Nanobody design against holo-[acyl-carrier-protein] synthase

This site on bacterial holo-[acyl-carrier-protein] synthase poses a mixed chemical problem. Its strands and helices present backbone groups that need hydrogen-bond partners once water is displaced, next to small hydrophobic patches and side chains of both charges. A binder has to cover the nonpolar surface without stranding the polar groups. All structures and outcomes here are computational predictions, untested by experiment.

Target sequence: MILGIGSDIVHVPRIARAMEKPRFLARVYTPGERAYAQGRRAGAAASFAARFAGKEAVLKAFGTGLRDGTLRDIEILPDALGAPQVTLAGRFAERAAKLGVAKIWMTLSHEREYATAYCVLEGQR

Starting nanobody: QVQLQESGGGLVQAGGSLRLSCAVSGILVSLAAMYWYRQAPGKQRELVAIIYSSGRIEYADSAKGRFTISRDNTKNTVYLQMDNLKPEDTAVYYCNATRDNTFYWGQGTQVTVSS

Predicted complex (target, then binder):
Amino acid sequence: MILGIGSDIVHVPRIARAMEKPRFLARVYTPGERAYAQGRRAGAAASFAARFAGKEAVLKAFGTGLRDGTLRDIEILPDALGAPQVTLAGRFAERAAKLGVAKIWMTLSHEREYATAYCVLEGQR
Amino acid sequence: QVQLQESGGGLVQAGGSLRLSCAVSGILVSLAAMYWYRQAPGKQRELVAIIYSSGRIEYADSAKGRFTISRDNTKNTVYLQMDNLKPEDTAVYYCNATRDNTFYWGQGTQVTVSS
Repeated sequence: MILGIGSDIVHVPRIARAMEKPRFLARVYTPGERAYAQGRRAGAAASFAARFAGKEAVLKAFGTGLRDGTLRDIEILPDALGAPQVTLAGRFAERAAKLGVAKIWMTLSHEREYATAYCVLEGQR
Repeated sequence: QVQLQESGGGLVQAGGSLRLSCAVSGILVSLAAMYWYRQAPGKQRELVAIIYSSGRIEYADSAKGRFTISRDNTKNTVYLQMDNLKPEDTAVYYCNATRDNTFYWGQGTQVTVSS
């Protein structure tokens, strides 16, 4: 059963400008996400933008907003095959348990100045 | 088949200690995010601790300073060491694994802390 769906589109230059502020990356991204995206060098802004879009897509799929959680509670890193793996912590881990989330579907895409993400929350059944 | 089996629960006096174990088969704990949750009667399931696949650890405020999550990759087992237990820690404790965006739950183990 589908419990929720969300998508987001992010303008990559917006993220590139936000990255100039020392606190932005620490407020939004986990240590693992920062290490991964910064390792892309010239592709860092696109990588951060895709993860930003992914976090926003997760928020929309839950439909609850941040509340007392943080975007760092939604970690998006590639698995061995490069597919986005979502790890929830904090209030998002508790919300997933409450809703009976069994699987999170996530896809990220990037073209020129835009990064997109889609998220589907699947329940048991 | 992924299976998680909790053990180590029981009755303990306030101030005491327990060590919970979560034996895992079907996935490697080193490649999953591993969680402990608890659920007291009439309450929602709440997060206690997470150990990320990277080994990074986070605790809920109620667990900080008293509980320690750890894993043993050779035994494919995750632990929760609970010290200085209080009556409000009384709950069913659940192990959870997240791997490949899929959530796997154990059956739970009862912890009862008497005053």

Numbering runs sequentially along each chain and follows no antibody scheme. Residues belong to the nanobody unless identified as the target's. Each design is built on, and compared with, the running best, initially the starting nanobody.

Design 1. Y35F+Y52R+N101F+F103Y is predicted to be strongly deleterious. In the starting CDR3, N101 hydrogen-bonds to the target backbone at P84, V86 and I104, while F103 rests against target A96, V101, A102 and I104. In CDR1, Y35 bonds to the backbone of target L88. Phenylalanine at 35 and 101 offers no side-chain hydrogen bonding, a plausible cost, but the variant has no reliable pose to inspect.

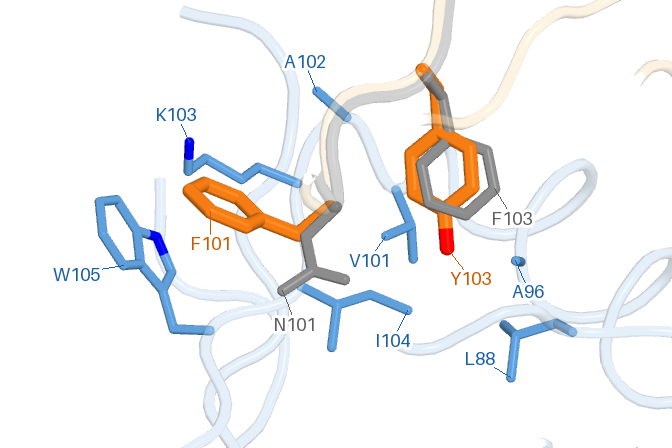
N101F and F103Y laid onto the earlier pose near target V101 to W105, with old side chains gray, new ones orange and target residues blue. Each close-up shows one of several predicted models, with close polar atoms joined by dashes; the text counts only contacts that most of the models share.

Design 2. R56F+E58R+N101S+T102E is predicted to bind far more weakly. It gives up the salt bridge from CDR2 R56 to target E75, shortens residue 101 and replaces the threonine that hydrogen-bonds to target K103. E58R might relieve repulsion from target D73, but no convincing complex forms to show it.

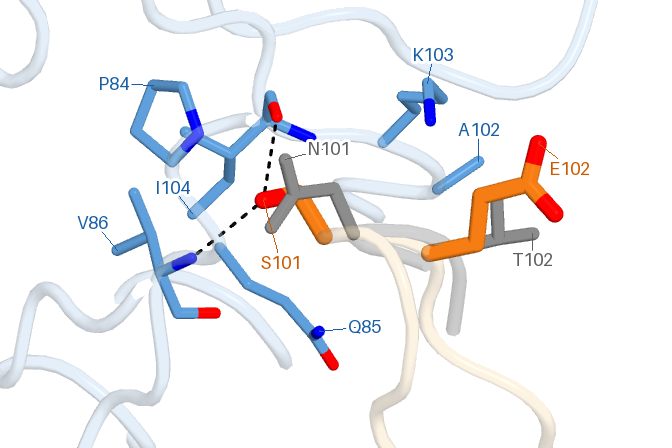
N101S and T102E beside target P84 to V86 and A102 to I104.

Design 3. With F103Y alone, predicted affinity is much lower. The original ring lies on a nonpolar patch, where an added hydroxyl might be crowded or lack a partner in this background. The variant's placement is uncertain, so that remains an inference.

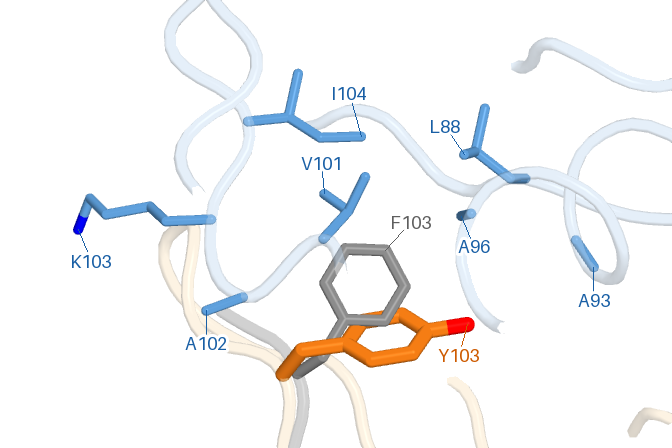
F103Y laid onto the earlier pose among target L88, A96, V101 and I104.

Design 4. L31P+A33S+R56N+F103L is far inferior by the score. L31 and A33 in CDR1 only graze target Q85 and T87, respectively. Losing the R56 salt bridge and the ring at 103 could explain the unresolved pose, as could a proline reshaping CDR1.

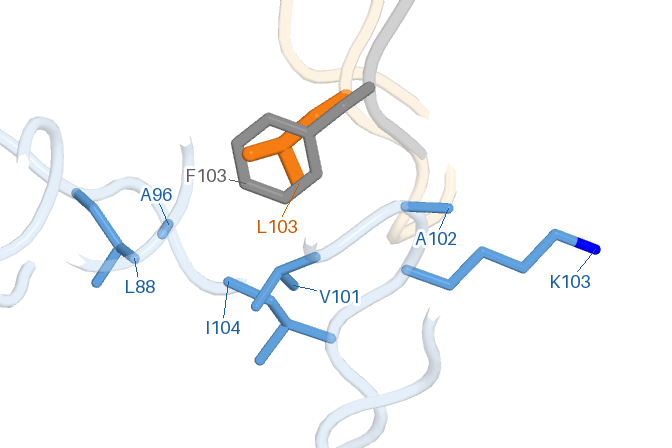
F103L beside target A96, V101, A102 and I104.

Design 5. A33G+E58I+N101S+F103K is predicted to destabilize the complex severely. No dependable pose emerges. Lysine would bring a charge to the hydrophobic patch under F103, and serine may be too short to reach the backbone partners of N101, though their effects cannot be separated.

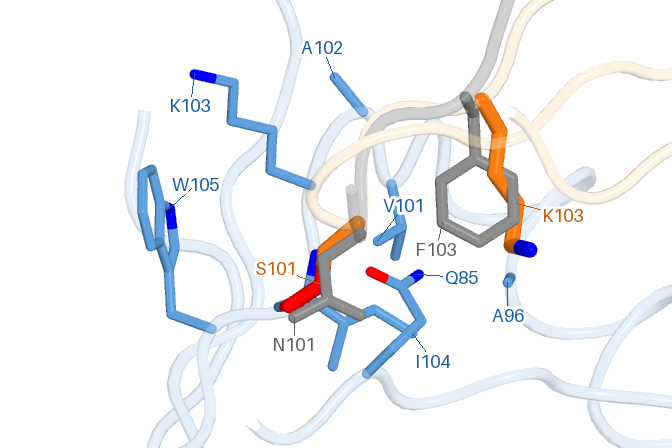
N101S and F103K near target Q85, A96, V101 and I104.

Design 6. N101D by itself is predicted to be strongly deleterious. Aspartate keeps the shape of asparagine but trades a hydrogen-bond donor for a negative charge. Facing the target's backbone carbonyls, that is probably a poor exchange, and the binding mode becomes undefined.

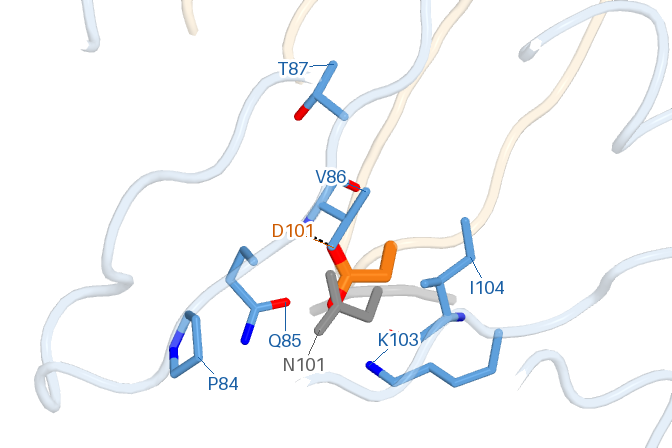
N101D beside target P84, Q85, V86 and I104.

Design 7. Y35W+Y52K+R56Y+R99Q lowers predicted affinity sharply. It removes the Y35 hydroxyl, the Y52 ring lying against target E75 and T87, and the R56 charge paired with that same glutamate. Any of these losses might be why the model cannot place the nanobody securely.

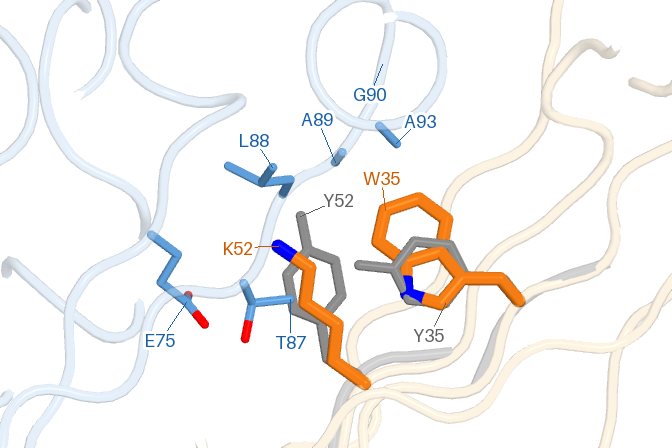
Y52K and Y35W laid onto the earlier pose near target E75, T87 and L88.

Design 8. I50T is predicted to bind much more weakly. I50 in CDR2 only brushes target T87, L88 and A89, so its contacts do not explain the loss of a clear pose. Its hydrophobic bulk may support neighboring nanobody side chains.

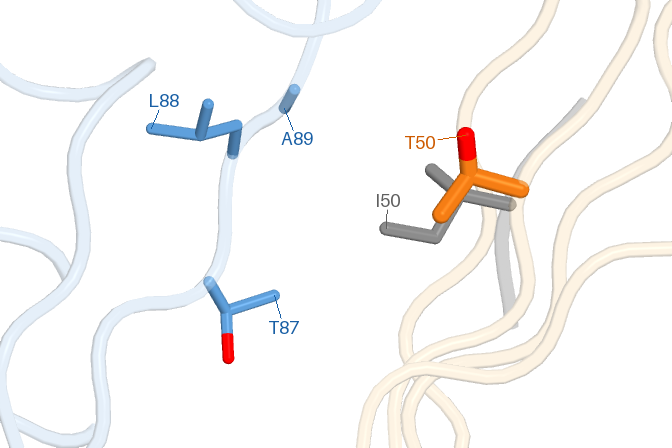
I50T beside target T87, L88 and A89.

Design 9. A33L+Y52L+T98L+N101F is far inferior by the score. Leucines enlarge the lightly engaged positions 33 and 98, while the Y52 ring and N101 amide disappear. The amide is a reasonable suspect after design 6, but there is no trustworthy structure to apportion blame.

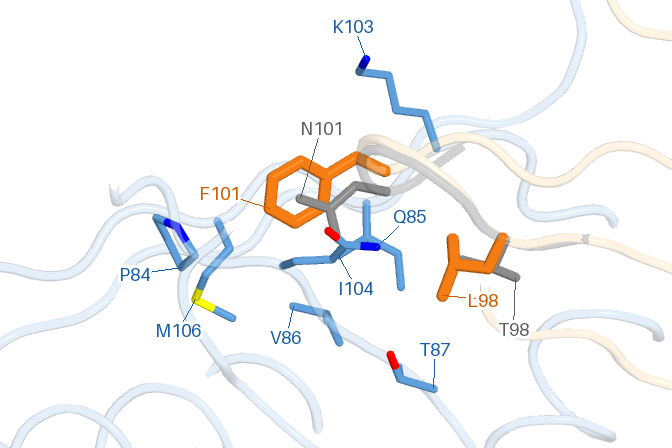
N101F and T98L laid onto the earlier pose near target P84 to T87 and I104.

Design 10. R99E is predicted to destabilize the complex greatly. R99 makes only glancing contact with target Q85, too little to explain why the pose becomes uncertain. Another acid beside D100, already close to target D79, may worsen the local repulsion.

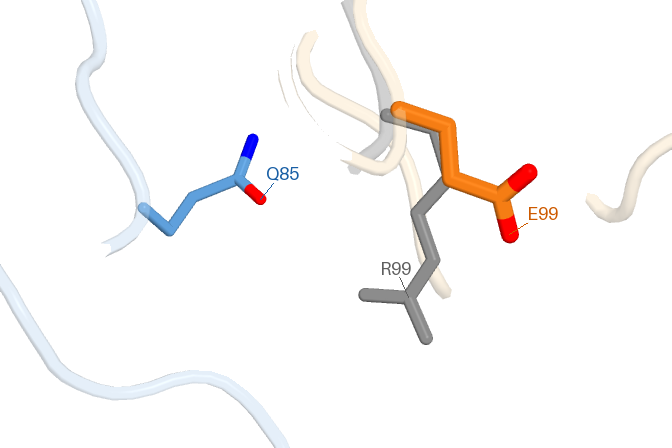
R99E beside target Q85.

Design 11. T98L alone is predicted to bind more tightly and becomes the running best. Threonine scarcely reaches target Q85 and V86, whereas leucine packs against target T87, presumably burying more nonpolar surface. Elsewhere, framework Y37 gains contact with target E94, and T102 loses its hydrogen bond to target K103. The accompanying substitutions in design 9 evidently mask this benefit.

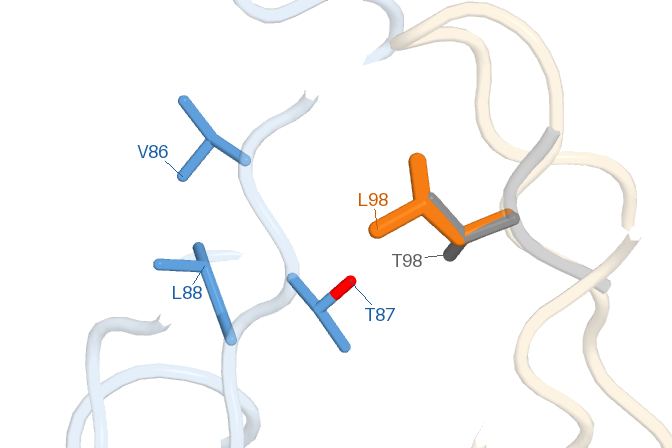
T98L beside target V86, T87 and L88.

Design 12. With F103I added to T98L, predicted affinity is lower. Isoleucine still touches target V101, A102 and I104 and keeps the main-chain hydrogen bond to target A102. However, Y37 loses contact with target E94, and I50 with target A89, suggesting that the broad ring helps seat the wider interface.

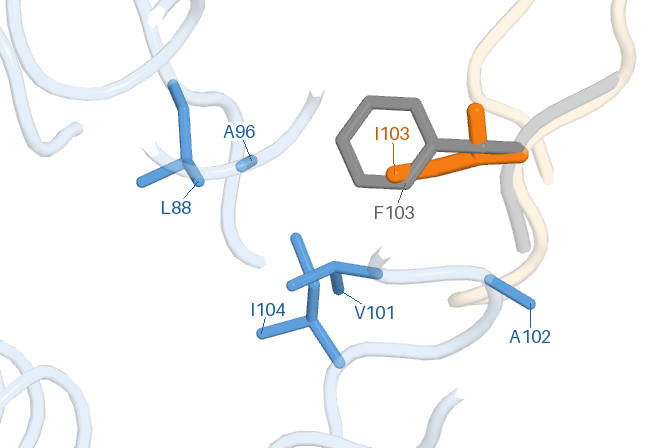
F103I among target V101, A102 and I104.

Design 13. Y35I+D100Q+N101V+T102Y is predicted to be strongly deleterious. D100Q removes an acid near target D79, but aliphatic side chains at 35 and 101 cannot hydrogen-bond to the target backbone. Those losses probably outweigh any relief, although the new geometry is too uncertain to read.

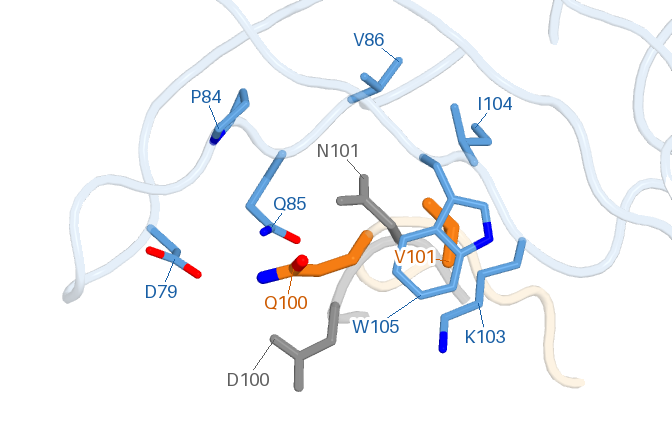
N101V and D100Q laid onto the earlier pose near target D79, Q85 and I104.

Design 14. S53R+R99H+D100R+F103Y is predicted to be beneficial, and all four substitutions join T98L in the running best. Where serine has no stable contact, R53 hydrogen-bonds to target Q85 and the backbone of target P78. R100 turns a like-charge encounter with target D79 into a salt bridge, while residue 99 has no steady partner before or after. Y103 keeps the contacts of phenylalanine, so its penalty in design 3 appears to depend on context. N101 gains packing with target W105 but loses a hydrogen bond to target Q85, and L47 leaves target G90. The arginines are plausible sources of the gain, but neither is tested alone.

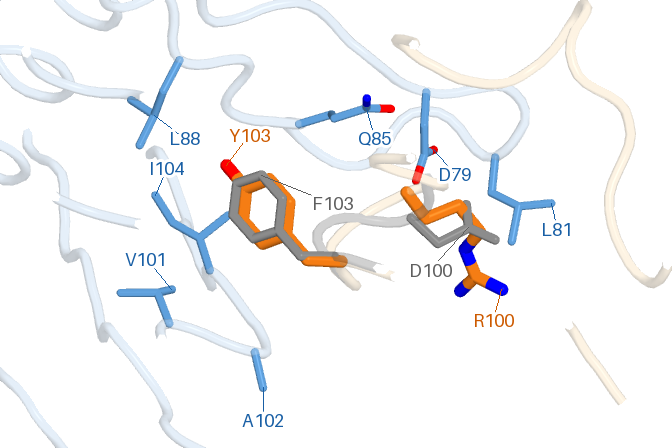
F103Y and D100R near target D79, V101, A102 and I104.

Design 15. N101L is far inferior by the score. Leucine retains the main-chain hydrogen bond to target I104 and the contact with target W105, and adds packing against target K103 and I104. These contacts do not explain the drop. The polar amide may simply suit the nearby target backbone better than hydrocarbon does.

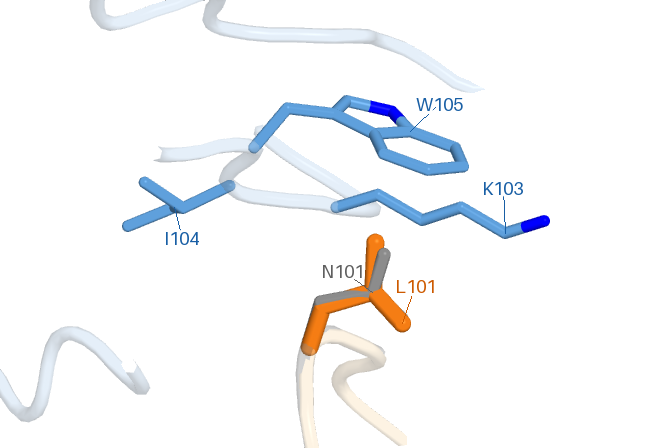
N101L beside target K103, I104 and W105.

Design 16. A33Q+R53S+L98I+Y103F is predicted to bind far more weakly. Reverting R53 removes the side chain that reaches target P78 and Q85, while beta-branched I98 and the larger Q33 may fit poorly around target T87. Without a settled pose, the individual effects, including the return to phenylalanine, remain unknown.

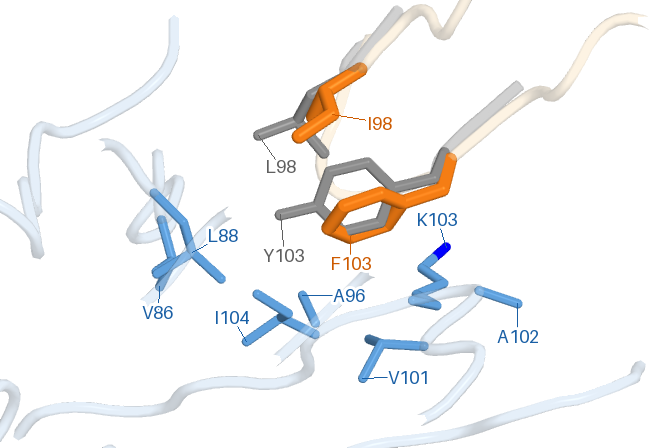
Y103F and L98I near target V86, L88, V101 and I104.

The best overall is design 14, which carries S53R+T98L+R99H+D100R+F103Y. Its interface is modelled with confidence, and its predicted affinity is much higher than the starting nanobody's.

Final sequence: QVQLQESGGGLVQAGGSLRLSCAVSGILVSLAAMYWYRQAPGKQRELVAIIYRSGRIEYADSAKGRFTISRDNTKNTVYLQMDNLKPEDTAVYYCNALHRNTYYWGQGTQVTVSS

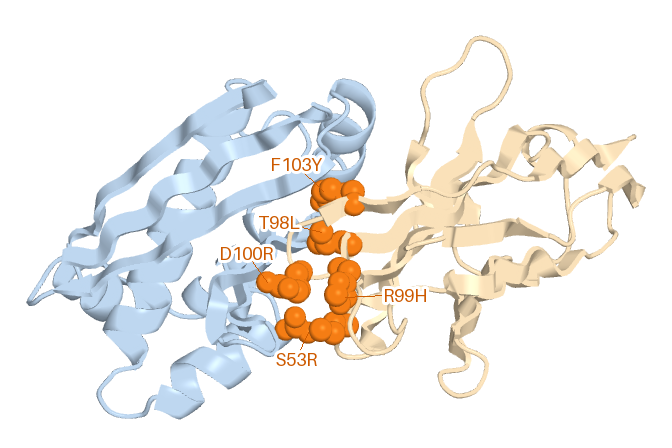
The final complex, with the target pale blue, the nanobody pale orange and side chains that differ from the start as orange spheres.

The predictions favor a CDR3 whose main chain pairs with target A102 and I104, with asparagine at 101, leucine at 98 against target T87, and an aromatic ring at 103 on the hydrophobic patch. Tyrosine at 103 is tolerated in the final combination but not alone. Arginines at 53 and 100 suit the region around target P78 and D79, at least as part of that combination.

Around this core, the favored interface keeps Y35 bonded to the target backbone, Y52 and R56 at target E75, and framework Y37, Q44, L47 and W105 along the target helix from A93 to K98. Positions 35, 52 and 56 are only varied alongside others and the framework contacts never, so their individual importance is inferred. The clearest things to avoid, by these predictions, are an acid or hydrophobe at 101, isoleucine at 103, threonine at 50 and glutamate at 99, even though the last two positions make little direct contact.